The binder covers a surface of a winged helix-turn-helix domain-containing protein from Fusobacteriales that comprises a largely nonpolar helix face, the nearby N-terminus and a strand-loop-strand wing. Basic side chains border this surface. All structures and binding effects described here are computed, not measured.

Target sequence: MKYSFEKTGAAAGKVWNYLNENGATGIKAMVDNSELKKDEVLLALGWLFREEKIGSEKKGRTIVFFLK

Starting design: NNNPPLSPARKAEVIRKLKRGIEILDLIGAVPNDPDFTPAEVKEAKKGLRALLKKVEAGEASPKVKMEIRLFEEYYITLLLIGEAIEDAKRKAQ

Predicted starting complex, target first:
Amino acid sequence: MKYSFEKTGAAAGKVWNYLNENGATGIKAMVDNSELKKDEVLLALGWLFREEKIGSEKKGRTIVFFLK
Amino acid sequence: NNNPPLSPARKAEVIRKLKRGIEILDLIGAVPNDPDFTPAEVKEAKKGLRALLKKVEAGEASPKVKMEIRLFEEYYITLLLIGEAIEDAKRKAQ
């Protein structure tokens, strides 16, 4: 992996803002509608989840995330 | 020495998480139609985790490797959530 804590924190901020503007959404939508790569989105979501900033909800075979 | 080795317990924990992450990526790659990942993305992600796994198994503990482990652990949280959704959907389809 070629990421850093600084870049992951910035990605977390971008994902947080996306969820704030769009509500509950999935990984594909975040990747499709951001400048972030898939790995950056996954890192950001884990970061936000560990900080208890987001929740998740199973939707069939996929998952959506939302701000708490 | 600026690179103290990982404790045996920490090393085992990291290896366990990396192996589980690879298993979840296999689950993702086996989902037909509409995956959150393309097959190419699954292959590339597994390659990355396998590369880190080899470093940890070899006892590497440089600051760069320790940073990679910490970042992996965030990524792993997301993989666990994805894997749980896939496994739950399989149970409901039975």

The third helix of the 94-residue minibinder lies across target Leu42, Gly46, Phe49 and Arg50, reaching from Phe5 to Lys58 in the wing. A binder loop and the second helix approach target Lys38. Every mutation is made in the binder, and each variant is compared with the parent sequence, meaning the best design up to that point.

The D34H/D88E variant alters loop residue Asp34, which has no steady target contact, and third-helix Asp88, which rests against target Lys58. Predicted recognition of the target is better. His34 hydrogen bonds to the backbone of target Arg61, Glu88 forms a salt bridge with Lys58, and binder Leu81 gains contact with target Ile63 and Phe65. A firmer grip on the wing may explain the gain, although neither mutation can be credited alone. This variant becomes the parent sequence.

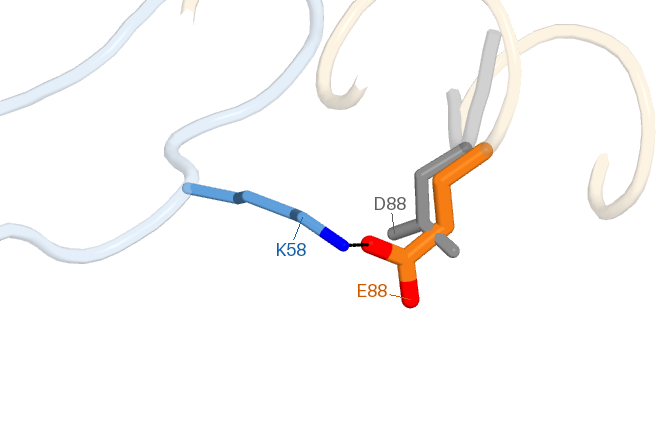
D88E beside target Lys58, with the old side chain in gray, the new one in orange and target residues in blue. Here and below, any dashes link polar atoms that lie close in one sampled model; the text counts only contacts that most of the models share.

T78I replaces a third-helix threonine that packs against target Leu42 and Leu45 and hydrogen bonds to the backbone of Leu42 and Gly46. The binder is predicted to hold the target more loosely than the parent does. Ile78 reaches target Phe65 but has no hydroxyl for those bonds, and binder Glu74 loses its hydrogen bond to target Trp47 and its salt bridge with Arg50. The added nonpolar contact apparently does not compensate in this parent.

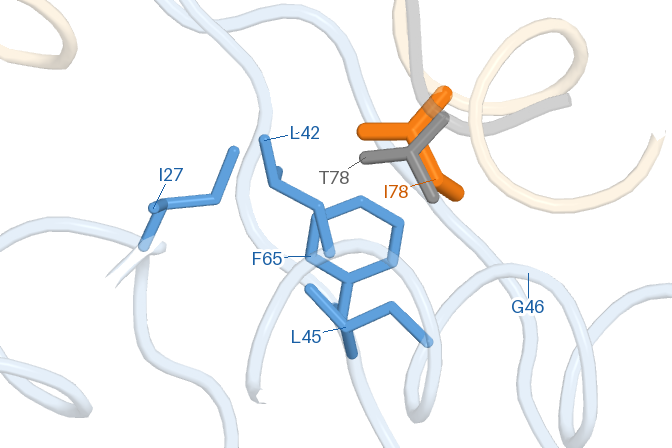
T78I with target Ile27, Leu42, Leu45, Gly46 and Phe65.

I77Q/L81A changes two third-helix residues: Ile77 lies on target Gly46, Phe49 and Arg50, and Leu81 on Phe49, Ile63 and Phe65. With both mutations, binding is expected to weaken greatly. Gln77 retains only the Phe49 contact, and Ala81 scarcely reaches the target. Together, a polar and a much smaller side chain probably leave the hydrophobic patch around Phe49 poorly covered.

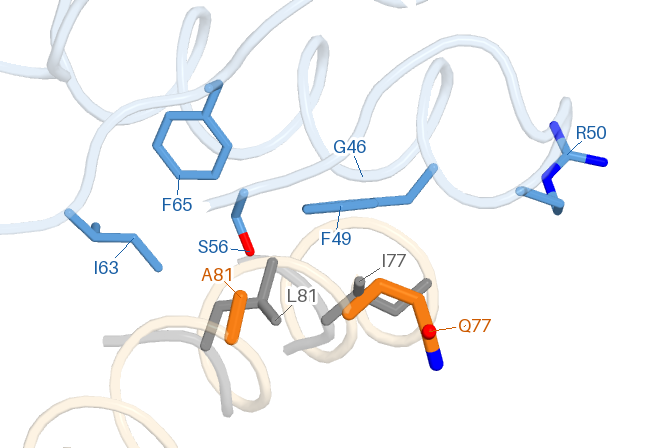
I77Q/L81A with target Gly46, Phe49, Arg50, Ile63 and Phe65.

A85Y enlarges a third-helix alanine that sits against target Lys58, Thr62 and Ile63. The predicted interaction with the target suffers. Tyr85 hydrogen bonds to target Ser56, but binder His34 loses its bond to target Arg61, and binder Leu81 its contact with Ile63. The bulky ring may shift the wing's fit at a cost that exceeds the value of its new bonds.

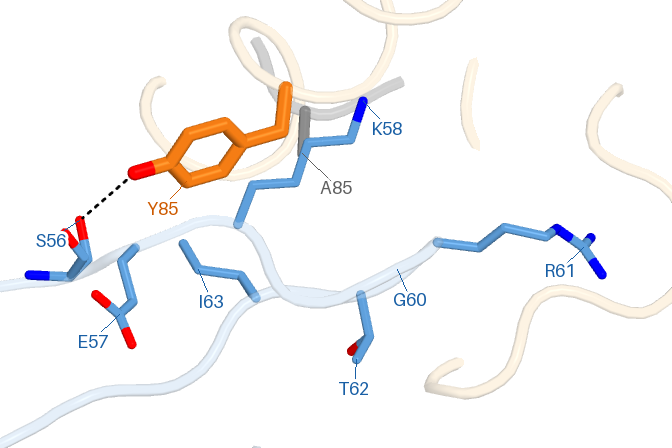
A85Y with target Ser56, Glu57, Lys58, Thr62 and Ile63.

T78I/E88D replaces Thr78, hydrogen bonded to the target helix backbone, and shortens Glu88, which pairs with target Lys58. The computed consequence for complex formation is a loss. Asp88 keeps the salt bridge, whereas Ile78 again lacks the hydrogen bonds, and the binder loses contacts from Ile77 to target Gly46 and from Ile82 to target Ile27. Since T78I alone is unfavorable in this parent, it could account for the result.

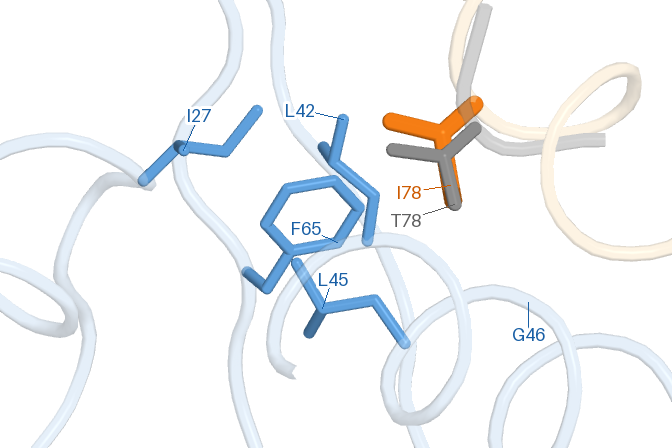
T78I with target Leu42, Leu45, Gly46 and Phe65.

R70M/I77K alters third-helix Arg70, which lies against target Phe5, and Ile77, which covers target Gly46, Phe49 and Arg50. According to the model, the pair likely diminishes binding by a wide margin. Met70 still touches Phe5, but Lys77 gives up the isoleucine's packing and places a positive charge near Arg50. Binder Thr78 also loses its bond to Gly46. Repulsion and lost packing are plausible causes, though the two mutations are not separated.

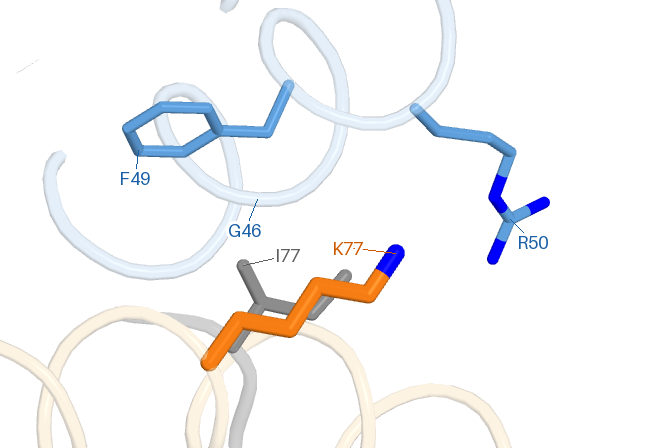
I77K with target Gly46, Phe49 and Arg50.

E41A/I82T changes second-helix Glu41, which forms a salt bridge with target Lys38, and third-helix Ile82, which contacts target Ile27. Predicted recognition of the target is much poorer. The model cannot place this variant reliably, so its contacts are unknown. Removing a charge pair while making a nonpolar position polar may destabilize the binding arrangement.

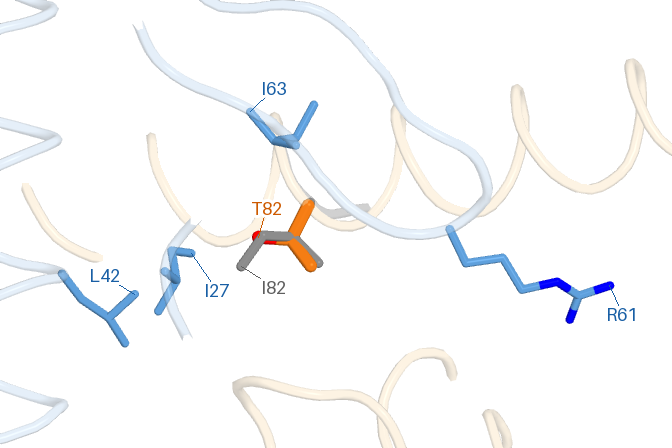
I82T, overlaid on the parent's pose, with target Ile27, Leu42, Arg61 and Ile63.

E74L replaces a third-helix glutamate that packs against target Trp47 and Arg50, hydrogen bonding to the backbone of the former and forming a salt bridge with the latter. The binder is predicted to hold the target more tightly than the parent does. Leu74 gives up both polar interactions and packs against Gly46, Trp47 and the Arg50 side chain. This site probably suits a nonpolar residue, which avoids the cost of stripping water from a carboxylate. E74L joins D34H/D88E in the parent sequence.

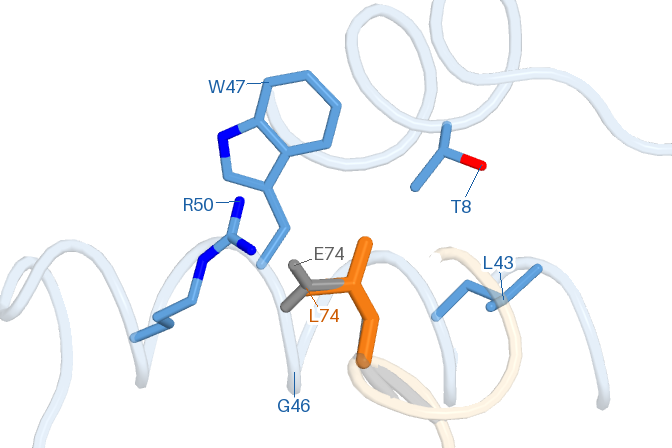
E74L with target Leu43, Gly46, Trp47 and Arg50.

E41K/E88W replaces two glutamates that form salt bridges, Glu41 with target Lys38 and Glu88 with target Lys58. If these mutations are introduced, binding is expected to weaken. Lys41 makes little contact with Lys38, and Trp88 lies against Lys58 without a charge to pair with it. Binder Phe37 also leaves target Leu42. Poorer charge complementarity is a likely reason, but the share of each site is unresolved.

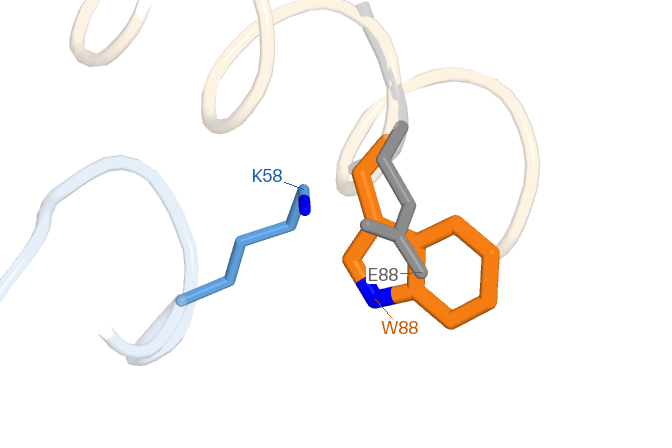
E88W beside target Lys58.

T78I is next made in the Leu74 parent, where Thr78 still hydrogen bonds to the backbone of target Leu42 and Gly46. The predicted interaction is essentially unaffected. As before, Ile78 trades those bonds for packing against Gly46 and Phe65. The cost of the exchange thus appears to depend on context, perhaps because Leu74 has no polar interactions to be disturbed. The parent retains Thr78.

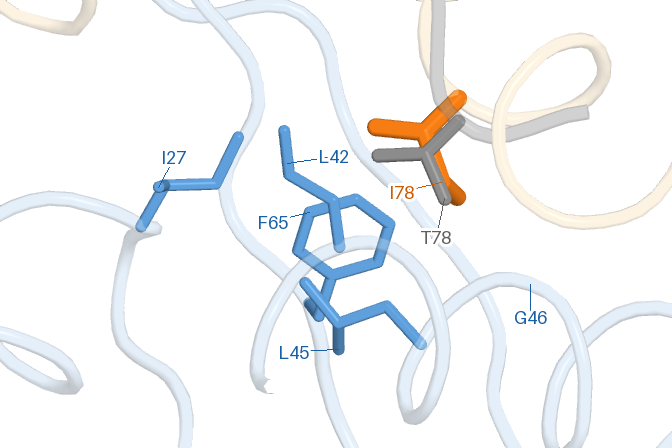
T78I among target Ile27, Leu42, Leu45, Gly46 and Phe65.

L74K/I82T alters Leu74, which covers target Gly46, Trp47 and Arg50, and Ile82, which touches target Ile27. The modelled effect on complex formation is a loss. Lys74 packs only against Trp47 and brings a like charge near Arg50, while Thr82 only grazes the target. Repulsion may contribute, as suggested for Lys77, but a cost from the polar Thr82 cannot be excluded.

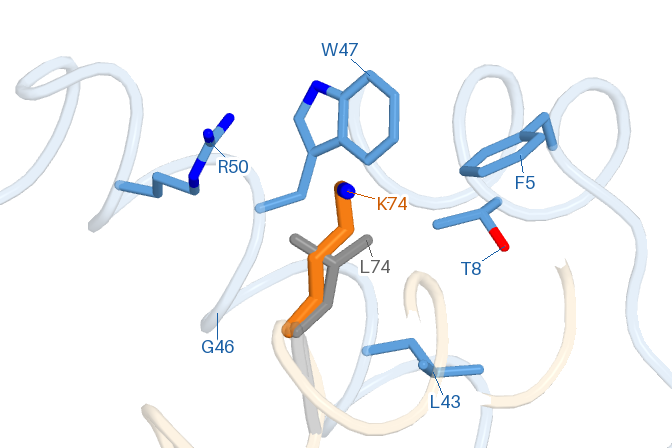
L74K with target Gly46, Trp47 and Arg50.

L71I/I77Y changes third-helix Leu71, which contacts target Tyr3, Ser4 and Phe5, and Ile77, which rests on target Gly46, Phe49 and Arg50. The model indicates that binding is likely much diminished. Ile71 keeps Tyr3 and reaches Leu43 but leaves Ser4 and Phe5. Tyr77 touches the same residues as isoleucine, while binder Thr78 loses its packing against target Leu42. Altered side-chain shapes may seat the helix less well, although the contacts do not fully explain so large a drop.

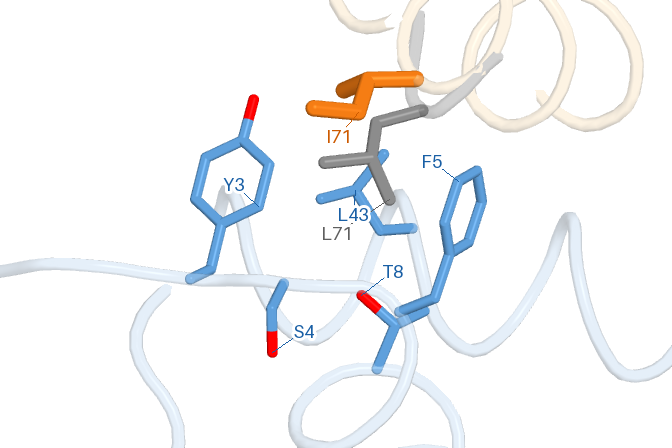
L71I with target Tyr3, Ser4, Phe5 and Leu43.

I82V shortens the binder isoleucine that contacts target Ile27. Predicted recognition of the target is intact. Val82 is only marginally in contact with Ile27 and Ile63, which suggests that close packing here is dispensable and that its loss alone does not explain the Thr82 variants. The parent is unchanged.

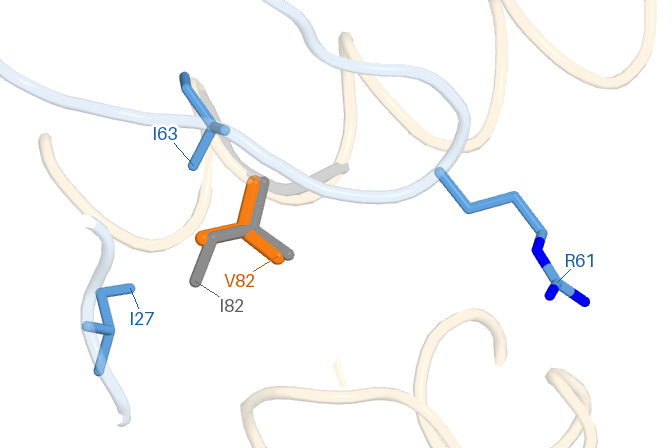
I82V with target Ile27, Arg61 and Ile63.

I82L moves the branch point of the same side chain next to target Ile27. The binder is predicted to hold the target about as tightly as the parent does. Leu82 preserves the Ile27 contact, so this position appears to accept several aliphatic shapes. The parent keeps Ile82.

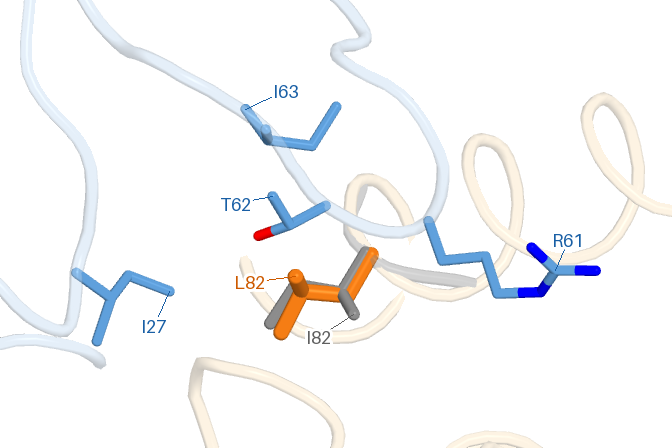
I82L with target Ile27, Arg61, Thr62 and Ile63.

V31D/R70I alters loop residue Val31, which lies against target Arg61, and Arg70, which lies against target Phe5. With these mutations, binding is expected to stay about the same. Asp31 forms a salt bridge with Arg61, and Ile70 maintains the Phe5 contact. A charge pair between loops may gain little in competition with water, or the two mutations may offset each other. Neither is carried forward.

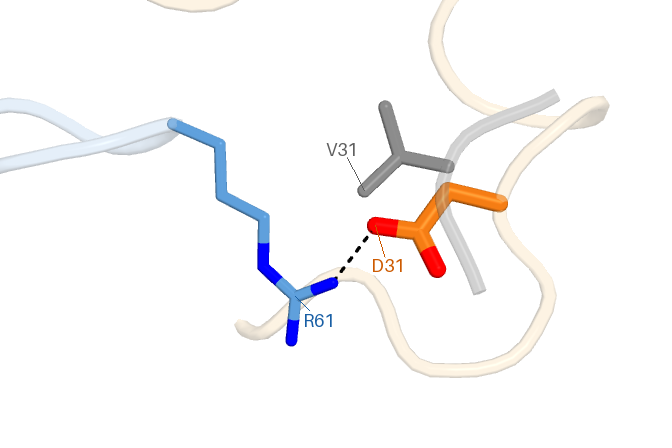
V31D beside target Arg61.

E84D shortens a third-helix glutamate that, in this parent, only brushes target Lys58. The computed interaction shows no clear change. Asp84 packs against Lys58 without forming a salt bridge, possibly because binder Glu88 already supplies the countercharge. The parent stands.

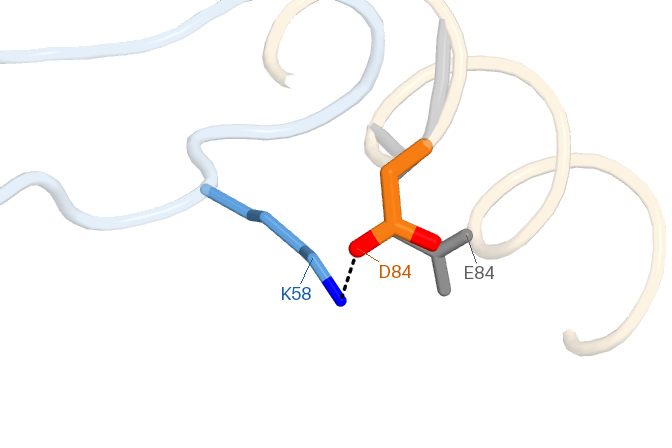
E84D beside target Lys58.

P35Q/Y75N replaces loop residue Pro35, which contacts target Thr62, and third-helix Tyr75, which contacts target Leu42. The predicted consequence for complex formation is a loss. Both new residues keep those partners, though binder Leu74 loses contact with target Gly46. The contacts explain little here; a more flexible loop, or a small polar residue less suited to a helix and to covering Leu42, could be responsible.

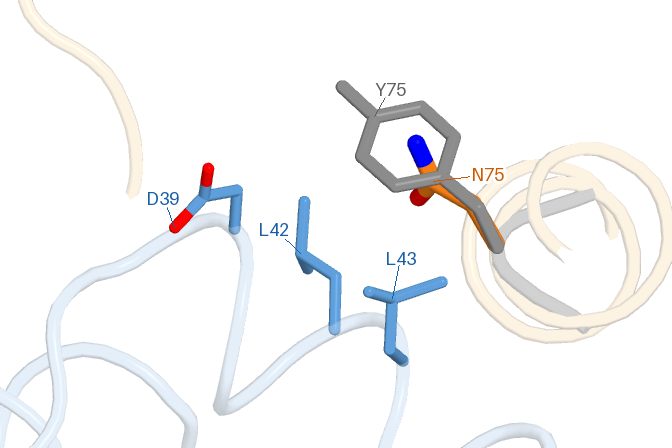
Y75N with target Asp39, Leu42 and Leu43.

The best design overall is D34H/E74L/D88E, which is predicted to bind far better than the starting design and has a confidently modelled interface.

Final design: NNNPPLSPARKAEVIRKLKRGIEILDLIGAVPNHPDFTPAEVKEAKKGLRALLKKVEAGEASPKVKMEIRLFELYYITLLLIGEAIEEAKRKAQ

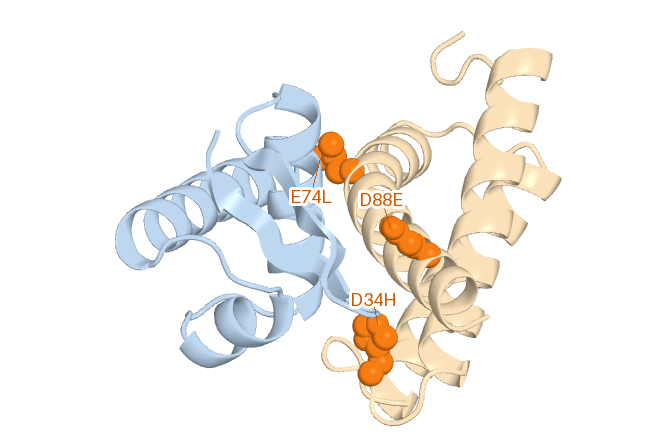
The final complex, with the target in pale blue, the binder in pale orange and side chains that differ from the start as orange spheres.

For this target, the predictions favor a helix with a nonpolar central face. Binder Leu74, Ile77 and Leu81 cover the patch around target Gly46, Trp47 and Phe49, with Leu71 against Phe5 and Tyr75 against Leu42. Leucine over glutamate at position 74 is the one gain traced to a single mutation; support for the other four residues comes from double variants. At position 78, threonine bonds to the target backbone, and isoleucine at best matches it. Position 82 accepts isoleucine, leucine or valine, while position 85 favors alanine over tyrosine.

At the edges, the predictions favor acidic residues at binder positions 41 and 88, facing target Lys38 and Lys58, together with His34 against the Arg61 backbone, although these too are only tested in combination. They argue against lysine near target Arg50 or Lys38, polar or undersized side chains over Phe49, and added bulk against the wing. A new hydrogen bond or salt bridge does not by itself ensure better predicted binding.